# Editing an antibody against a Lachnospiraceae helix-turn-helix regulator

The surface covered by this antibody Fv combined a partly hydrophobic patch between helices with a neighbouring polar, largely acidic stretch. It belonged to a helix-turn-helix transcriptional regulator from Lachnospiraceae, and the sequence may be just one domain of that protein.

Target sequence: MGCTAARIKQLRISKDETQKELAEAIGVSVMAVSKYENGLSVPSDDTKVKIARHYGVSVEWLFFKP

Starting antibody: VH: QVQLVQSGAEVKKPGSSVKVSCKASGGTYRYSSTSWVRQAPGQGLEWMGWIFISSGIPNYAQKFQGRVIITADESSNTAYMELNSLKSEDTAVYYCAKLIVRYEDDSGDSSKEIRDIWGQGTMVTVSS VL: DIVLTQTPLSLPVSLGDQASISCRSSQSLLTVDGNNKLHWYLQKPGQSPKLLIYKASNRYSGVPDRFSGSGSGTDFTLKISRVEAEDLGVYFCSQSFQPSVVTFGAGTKLELK

Backbone model:
């Protein structure tokens, strides 16, 4: 699992959120969230911003830091 | 088991600053958040803000915006809270906490267990 | 911000009584997945708060079954079936509906008559 996929999953779990709850908050399908967390899809730039804002982290750290 | 151990009590003069540390021991909390909550004597709980240790990006309650600085050192599993321009009203016990988190195991698999972990508290007394 | 209103603020009891504490939220805490993001804590004198009930009705590990939580949306209740001396202290509700903000109620002091 890539760093970004693991980070998204761990942020969601640390806040005790379901994939459906995250999907609703960022305006995507539950399947999209599942794909992000399994490294099967990369979020769009708009979605990257929404995920980062939702958890109060930076886009750089979440998506671009190794 | 995971514990949060805070730095010791402090006595401060008005106008000064205080920095409280909160070290996580007994586990790895790379991707978990750490909150700061204070309680003045005989009063309720005030949430001050939080940080993900690994991100280094804090989030602050509006009341404390501009006065509080929350930081983290991932290598030592330590979070810090600094409160500036202290007033007597800032006399309180300051807690760090991991509020209702799921336990992360070493394999990367999520735990189903809920954890709610508080430090022992740090008394900060502000007096002239 | 979400406001949590607890009633009563003080609840005098005798040991063995049933006790009931209310928490009302200014907005619904029920998520699209059916989770109520409302939690209950007990703080005994000189101690940090301890989680009792999470997500409205789930007892935290080690919490006796005389504690129960109920409610959904905006109205929540904590009940103690038979109050023991160790149950005395201040009870707080909290919410985690907003992932980047936490709010606490003002507290309910459970004390002997």
């Amino acid at each position: 699992m890539g760093c970004t996929a693991a980070r998204i999953k761990q942020l969601r779990i640390s806040k005790d959120e379901t994939q459906k709850e995250l999907a609703e908050a960022i305006g995507v399908s539950v399947m999209a969230v599942s794909k992000y967390e399994n490294g099967l899809s990369v979020p769009s730039d708009d979605t990257k911003v929404k995920i980062a804002r939702h958890y109060g982290v930076s886009v750089e750290w979440l998506f671009f830091k190794p | 088991q995971v514990q949060l151990v805070q730095s010791g009590a402090e006595v401060k003069k008005p106008g000064s600053s205080v920095k409280v540390s909160c070290k996580a021991s007994g586990g790895t909390y790379r991707y978990s958040s750490t909150s700061w909550v204070r309680q003045a004597p005989g009063q309720g709980l005030e949430w001050m803000g939080w940080i993900f240790i690994s991100s280094g990006i804090p989030n602050y309650a509006q009341k404390f915006q501009g006065r509080v600085i929350i930081t983290a050192d991932e290598s030592s599993n330590t979070a810090y809270m600094e409160l500036n321009s202290l007033k007597s009203e800032d006399t309180a016990v300051y807690y760090c906490a991991k509020l209702i988190v799921r336990y992360e195991d070493d394999s990367g698999d999520s735990s189903k267990e809920i954890r709610d972990i508080w430090g022992q508290g740090t008394m900060v007394t502000v007096s002239s | 911000d979400i406001v949590l209103t607890q009633t009563p603020l003080s609840l005098p009891v005798s040991l063995g009584d049933q006790a009931s504490i209310s928490c009302r939220s200014s907005q619904s805490l029920l998520t699209v997945d059916g989770n109520n993001k409302l939690h209950w804590y007990l703080q005994k004198p000189g101690q940090s708060p301890k989680l009792l009930i999470y997500k409205a009705s789930n007892r935290y590990s080690g919490v006796p079954d005389r504690f129960s939580g109920s409610g959904s949306g905006t109205d929540f209740t904590l009940k103690i079936s038979r109050v023991e001396a160790e149950d005395l202290g201040v009870y707080f509700c909290s919410q985690s509906f907003q992932p980047s903000v936490v709010t606490f109620g003002a507290g309910t002091k459970l004390e002997l008559k």

Numbering runs sequentially along each chain rather than following an antibody scheme. Antibody residues are marked heavy or light, and unmarked residues are the target's. Every structure and effect on binding here came from computation, not experiment.

At the start, heavy W50 and heavy F52 in CDR-H2 covered L11, K15, Y55 and V57. CDR-L1 lay across T18, K20, E21 and E24, while heavy R102 and light K55 formed salt bridges with D16.

## Variant 1: heavy S107T

Heavy S107T left predicted binding about the same. Neither serine nor threonine at this CDR-H3 position kept a contact with the target, so the added methyl group apparently had nothing to engage. The starting design remained the current lead.

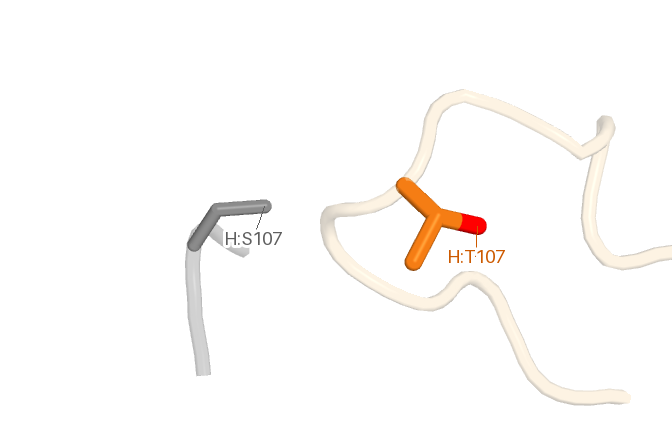
Heavy S107T, with the old binder overlaid on the new pose and the old side chain gray and the new orange; target residues, blue in close-ups, are too distant to appear. Only one of the repeated predictions is pictured each time, with dashes for its possible hydrogen bonds; the discussion ignores those that don't recur across predictions.

## Variant 2: heavy Y31R, S32Y and W50F

Together, heavy Y31R, S32Y and W50F were expected to reduce affinity. Heavy Y32 gained packing against S14, but heavy R31 only grazed Q10, where the tyrosine had rested. Heavy F50 kept K15 and lost Y55, plausibly because its ring is smaller than tryptophan's. Either loss could have contributed, and the edits were dropped.

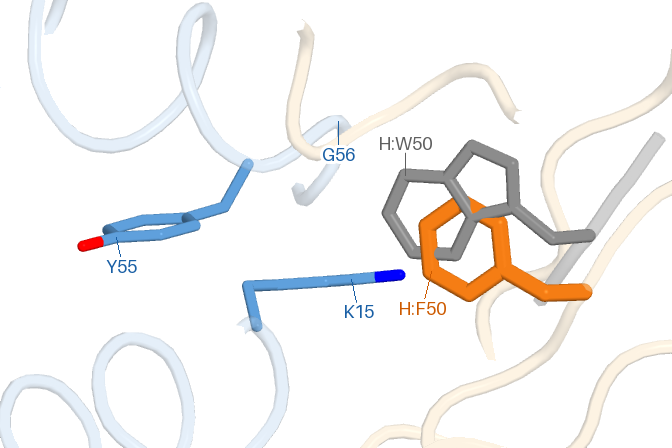
Heavy W50F with target K15, Y55 and G56.

## Variant 3: light V32Y and D33H

The variant with light V32Y and D33H ranked far worse. Light V32 had lain against K20, E21 and E24, and light D33 had hydrogen-bonded to T18. The edited antibody could not be placed reliably, so its contacts were unknown. The rings may have been too bulky for this closely seated loop.

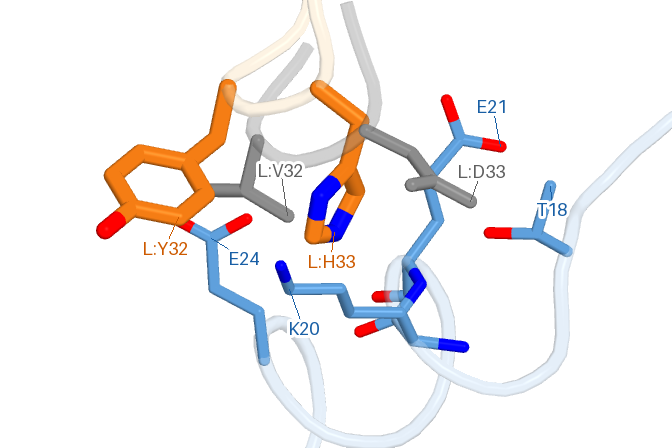
Light V32Y and D33H with target T18, K20, E21 and E24.

## Variant 4: heavy F52L

Heavy F52L was predicted to boost binding and became the current lead. Phenylalanine had contacted L11 and V57, whereas leucine met W61. Heavy Y31 and heavy R102 gained backbone-mediated hydrogen bonds with S14, although heavy W50 lost K15. A smaller, still hydrophobic side chain may have let the neighbouring loops settle better.

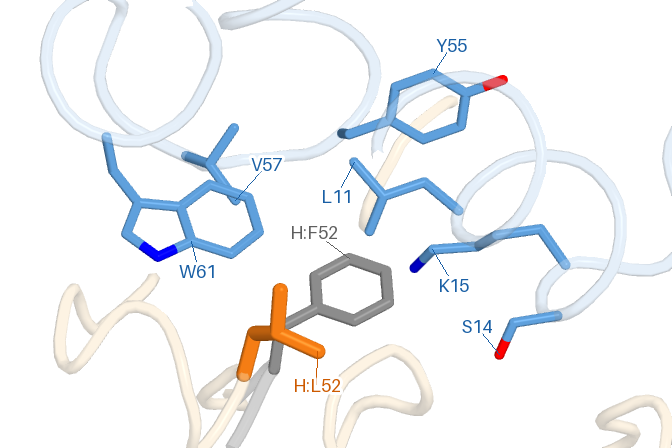
Heavy F52L with target L11, S14, K15, Y55, V57 and W61.

## Variant 5: heavy S107T

Repeated on the new lead, heavy S107T had an essentially neutral predicted effect. Again neither side chain engaged the target consistently, and serine stayed.

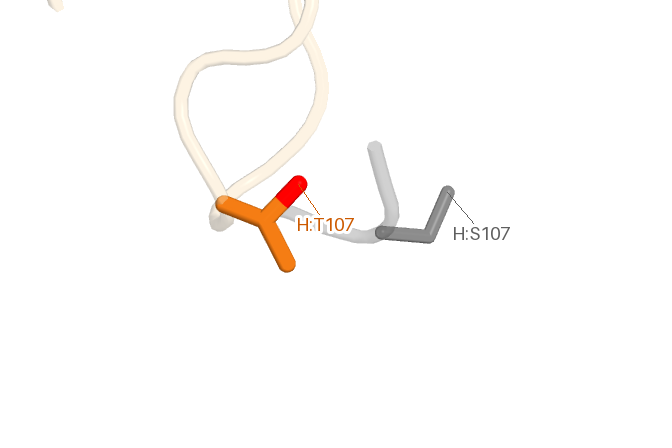
Heavy S107T, with the old binder overlaid on the new pose and no target residue near enough to draw.

## Variant 6: heavy R30E and V101Y

Heavy R30E with V101Y was expected to enhance affinity, and both were carried forward. Heavy R30 had sat near the likewise positive R7. Glutamate made no lasting contact but presumably relieved that repulsion. Heavy Y101, like the valine, only brushed S14.

Elsewhere, heavy Y29 and heavy E104 gained hydrogen bonds to Q10, and heavy Y29 met S14. The benefit may have been indirect and could not be assigned to either edit.

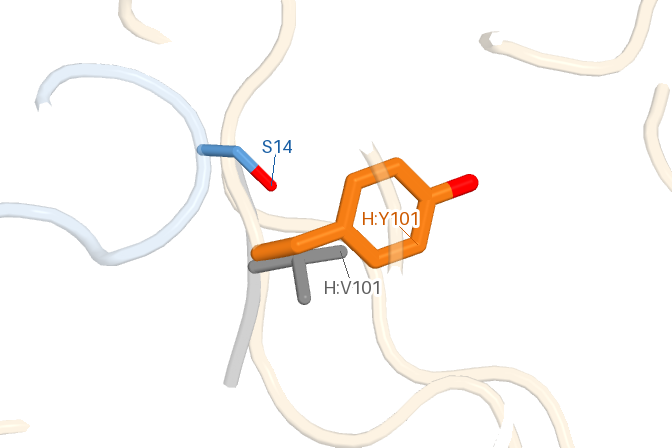
Heavy V101Y with target S14.

## Variant 7: heavy P58K

The predicted effect of heavy P58K was negative. Proline had made no persistent contact, and lysine merely skimmed G56 and V57. The antibody shifted: heavy W50 gained L11 and K15, heavy Y31 traded R7 for I13, and heavy Y29 lost Q10 and S14. Proline's rigidity may have helped shape CDR-H2, and it was retained.

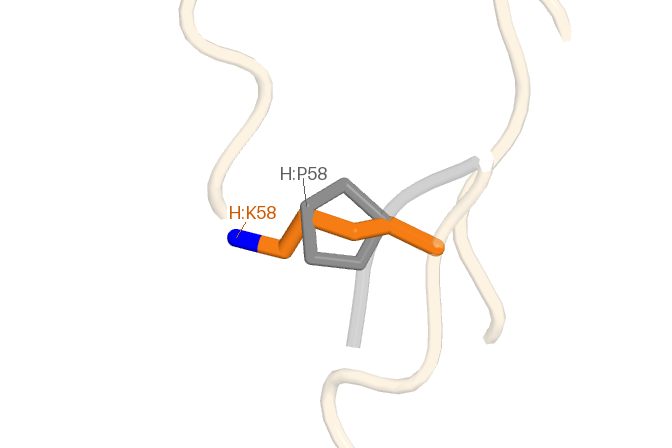
Heavy P58K, with the old binder overlaid on the new pose and no target residue within drawing distance.

## Variant 8: heavy S111M, light D33S and light V102E

With heavy S111M, light D33S and light V102E, the antibody was expected to be a stronger binder and became the current lead. Light S33 kept the hydrogen bond to T18 and, despite packing less widely, removed a negative charge beside E21. Heavy M111 grazed D16 where serine had grazed I13, and light E102 brushed K15 where valine had made no steady contact.

Charge relief was a plausible cause, but no edit was isolated. The pose also moved, with the contact exchanges seen in variant 7, so those alone did not explain the gain.

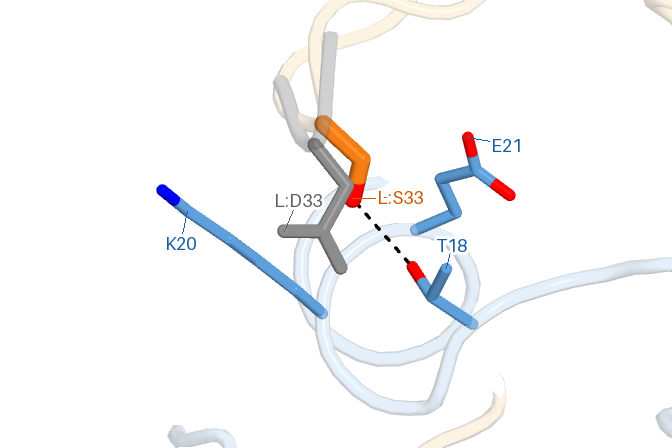
Light D33S with target T18, K20 and E21.

## Variant 9: heavy P58V, heavy Y101S and light P99F

Heavy P58V, heavy Y101S and light P99F were predicted to diminish binding. In the current lead's shifted pose, heavy P58 rested on W61 and heavy Y101 on S14 and D16, contacts their replacements largely gave up. Light F99 added E17 to the proline's K15, H54 and Y55.

The antibody moved, separating heavy S33 from its hydrogen-bond partner K15 and heavy W50 from L11. The losses apparently outweighed the gains, and the set was discarded.

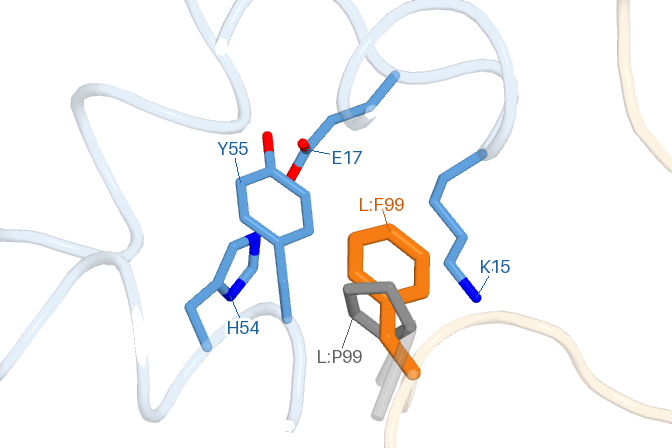
Light P99F with target K15, E17, H54 and Y55.

## Variant 10: heavy L52R, N59Y and Y101K

Heavy L52R, N59Y and Y101K were expected to make a far weaker binder. Heavy L52 had contacted Q10 and L11, heavy N59 had covered G56, and heavy Y101 had met S14 and D16. No dependable binding geometry emerged for the variant. A charged side chain beside hydrophobic L11 was one possible problem, but the other edits could equally have been responsible.

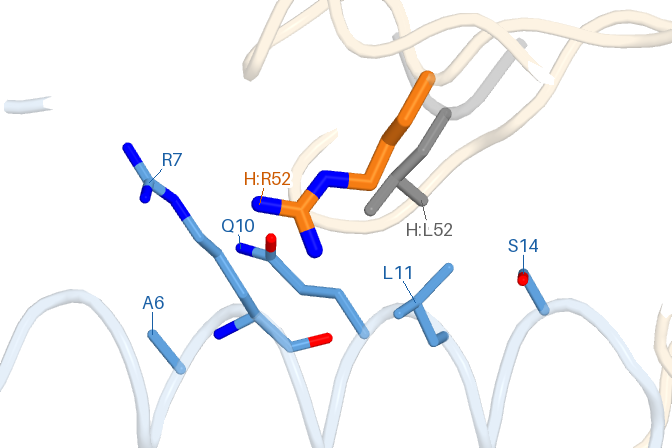
Heavy L52R, overlaid on the earlier design's pose, with target A6, R7, Q10, L11 and S14.

## Variant 11: light S100F

Light S100F had a strongly negative predicted effect. Serine had sat against Y55, while phenylalanine met H54 instead and the antibody shifted. Heavy S33 lost its hydrogen bond to K15, heavy W50 left L11, and heavy Y31 moved from I13 to R7, S14 and W61. Extra bulk in CDR-L3 seemed to disturb the heavy chain's fit as well.

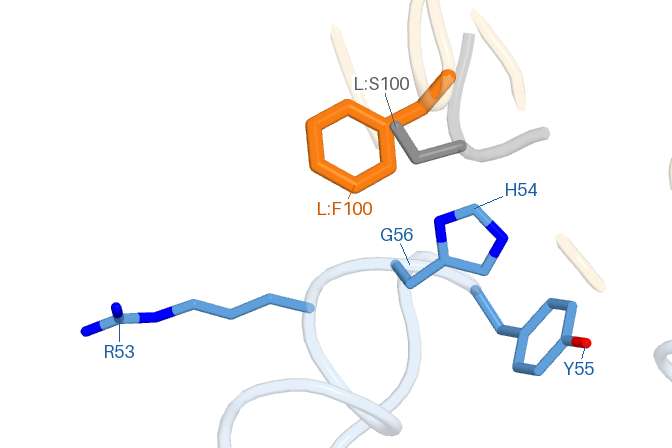
Light S100F with target R53, H54, Y55 and G56.

## Variant 12: heavy S33T, heavy S54T and light Q98R

The combination of heavy S33T, heavy S54T and light Q98R ranked about level with the current lead and was not adopted. Threonine preserves serine's hydroxyl, and heavy T33 and heavy T54 kept the hydrogen bonds to K15 and Q10, respectively. Light R98, like the glutamine, found no regular partner. Added contacts, including heavy T33 packing against K15, brought no clear advantage.

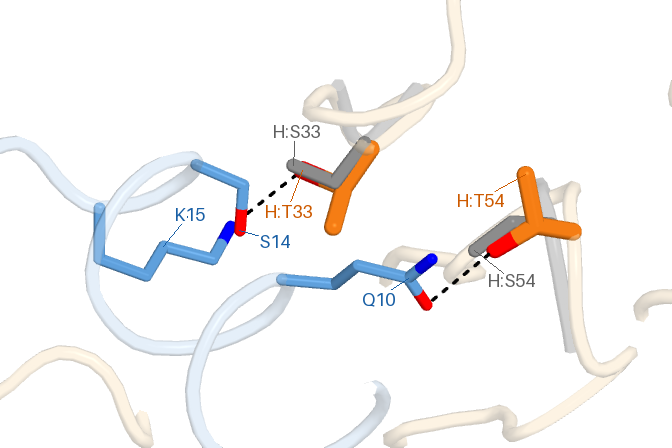
Heavy S33T and S54T with target Q10, S14 and K15.

## Variant 13: light T31W

Light T31W was predicted to diminish binding sharply. Threonine had both nestled against E21 and hydrogen-bonded to it. With tryptophan the complex could not be modelled with confidence, suggesting that a large ring was a poor substitute for a compact hydroxyl group here.

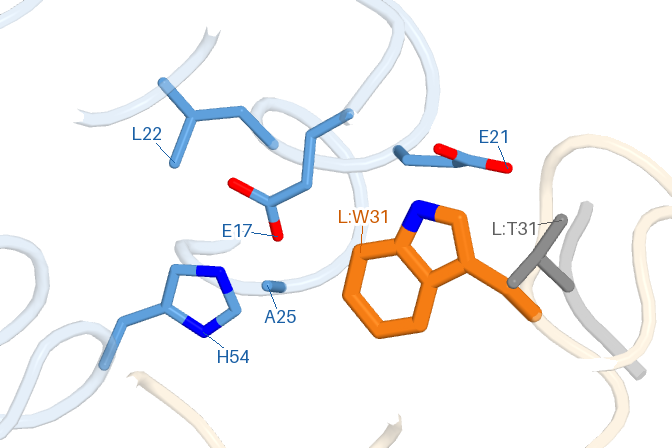
Light T31W, overlaid on the earlier design's pose, with target E17, E21, L22, A25 and H54.

## Variant 14: heavy Y101V and light P99A

Heavy Y101V with light P99A ranked worse. The restored valine only brushed S14, giving up tyrosine's packing against S14 and D16. Light A99 kept H54 and gained a backbone hydrogen bond to K15, but lost proline's packing against K15 and Y55. As the pose changed, heavy W50 also lost L11 and K15. Reduced packing at either edited site could have explained the decline.

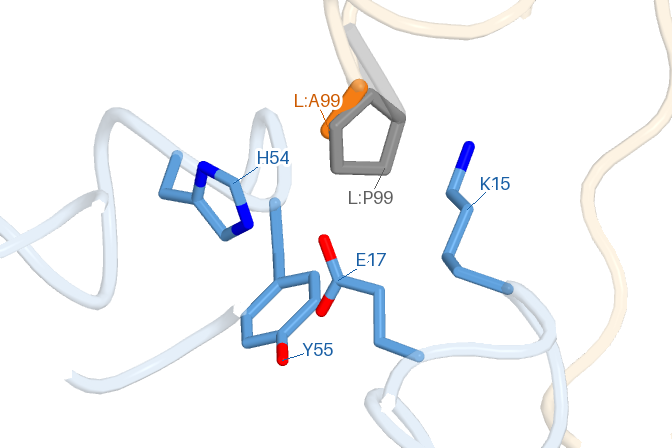
Light P99A with target K15, E17, H54 and Y55.

## Variant 15: heavy L52V and light K37R

Heavy L52V and light K37R were expected to reduce affinity greatly. The shorter valine scarcely reached L11, where leucine had contacted both Q10 and L11. Light R37 kept lysine's links to the D16 backbone and E21, adding a hydrogen bond to the K15 backbone and a salt bridge with D16.

Meanwhile, heavy S33 lost K15, heavy W50 lost V57 and heavy Y31 lost I13. The extra polar contacts apparently did not compensate, though neither edit could be blamed alone.

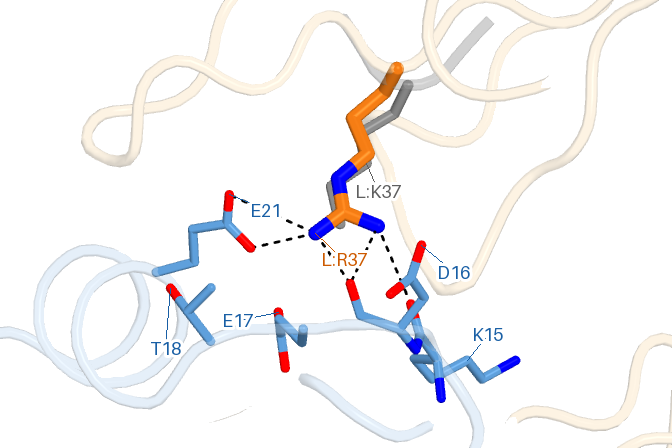
Light K37R with target K15, D16, E17, T18 and E21.

## The final design

Variant 8 was the overall best, carrying heavy R30E, F52L, V101Y and S111M with light D33S and V102E. It ranked far better than the start, and its interface was predicted with confidence.

Final sequence: VH: QVQLVQSGAEVKKPGSSVKVSCKASGGTYEYSSTSWVRQAPGQGLEWMGWILISSGIPNYAQKFQGRVIITADESSNTAYMELNSLKSEDTAVYYCAKLIYRYEDDSGDSMKEIRDIWGQGTMVTVSS VL: DIVLTQTPLSLPVSLGDQASISCRSSQSLLTVSGNNKLHWYLQKPGQSPKLLIYKASNRYSGVPDRFSGSGSGTDFTLKISRVEAEDLGVYFCSQSFQPSVETFGAGTKLELK

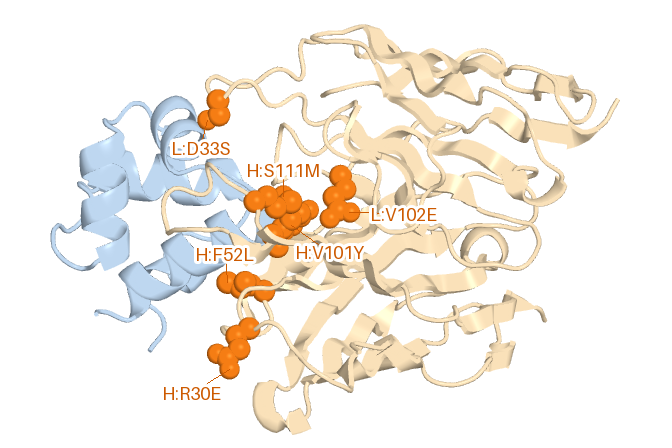
The final complex, with the target pale blue, the binder pale orange and side chains that differ from the start as orange spheres.

## What this target wants from a binder

The predictions favored hydrophobic cover for the patch around L11, Y55 and V57: a broad tryptophan at heavy 50 and, at heavy 52, leucine over phenylalanine. They also favored proline at heavy 58, beside W61. Tyrosine at heavy 101 and proline at light 99 looked useful, though only combined edits tested them.

On the polar surface, the favored design placed small hydroxyl side chains at light 31 and light 33 against E21 and T18, and lysines at light 37 and light 55 against E21 and D16. Serine or threonine served at heavy 33 and heavy 54, hydrogen-bonding to K15 and Q10.

The clearest thing to avoid was aromatic bulk at light 31 or light 100. Less directly, the predictions argued against paired rings at light 32 and light 33, a charged or shorter side chain at heavy 52, and like charges facing R7 or E21.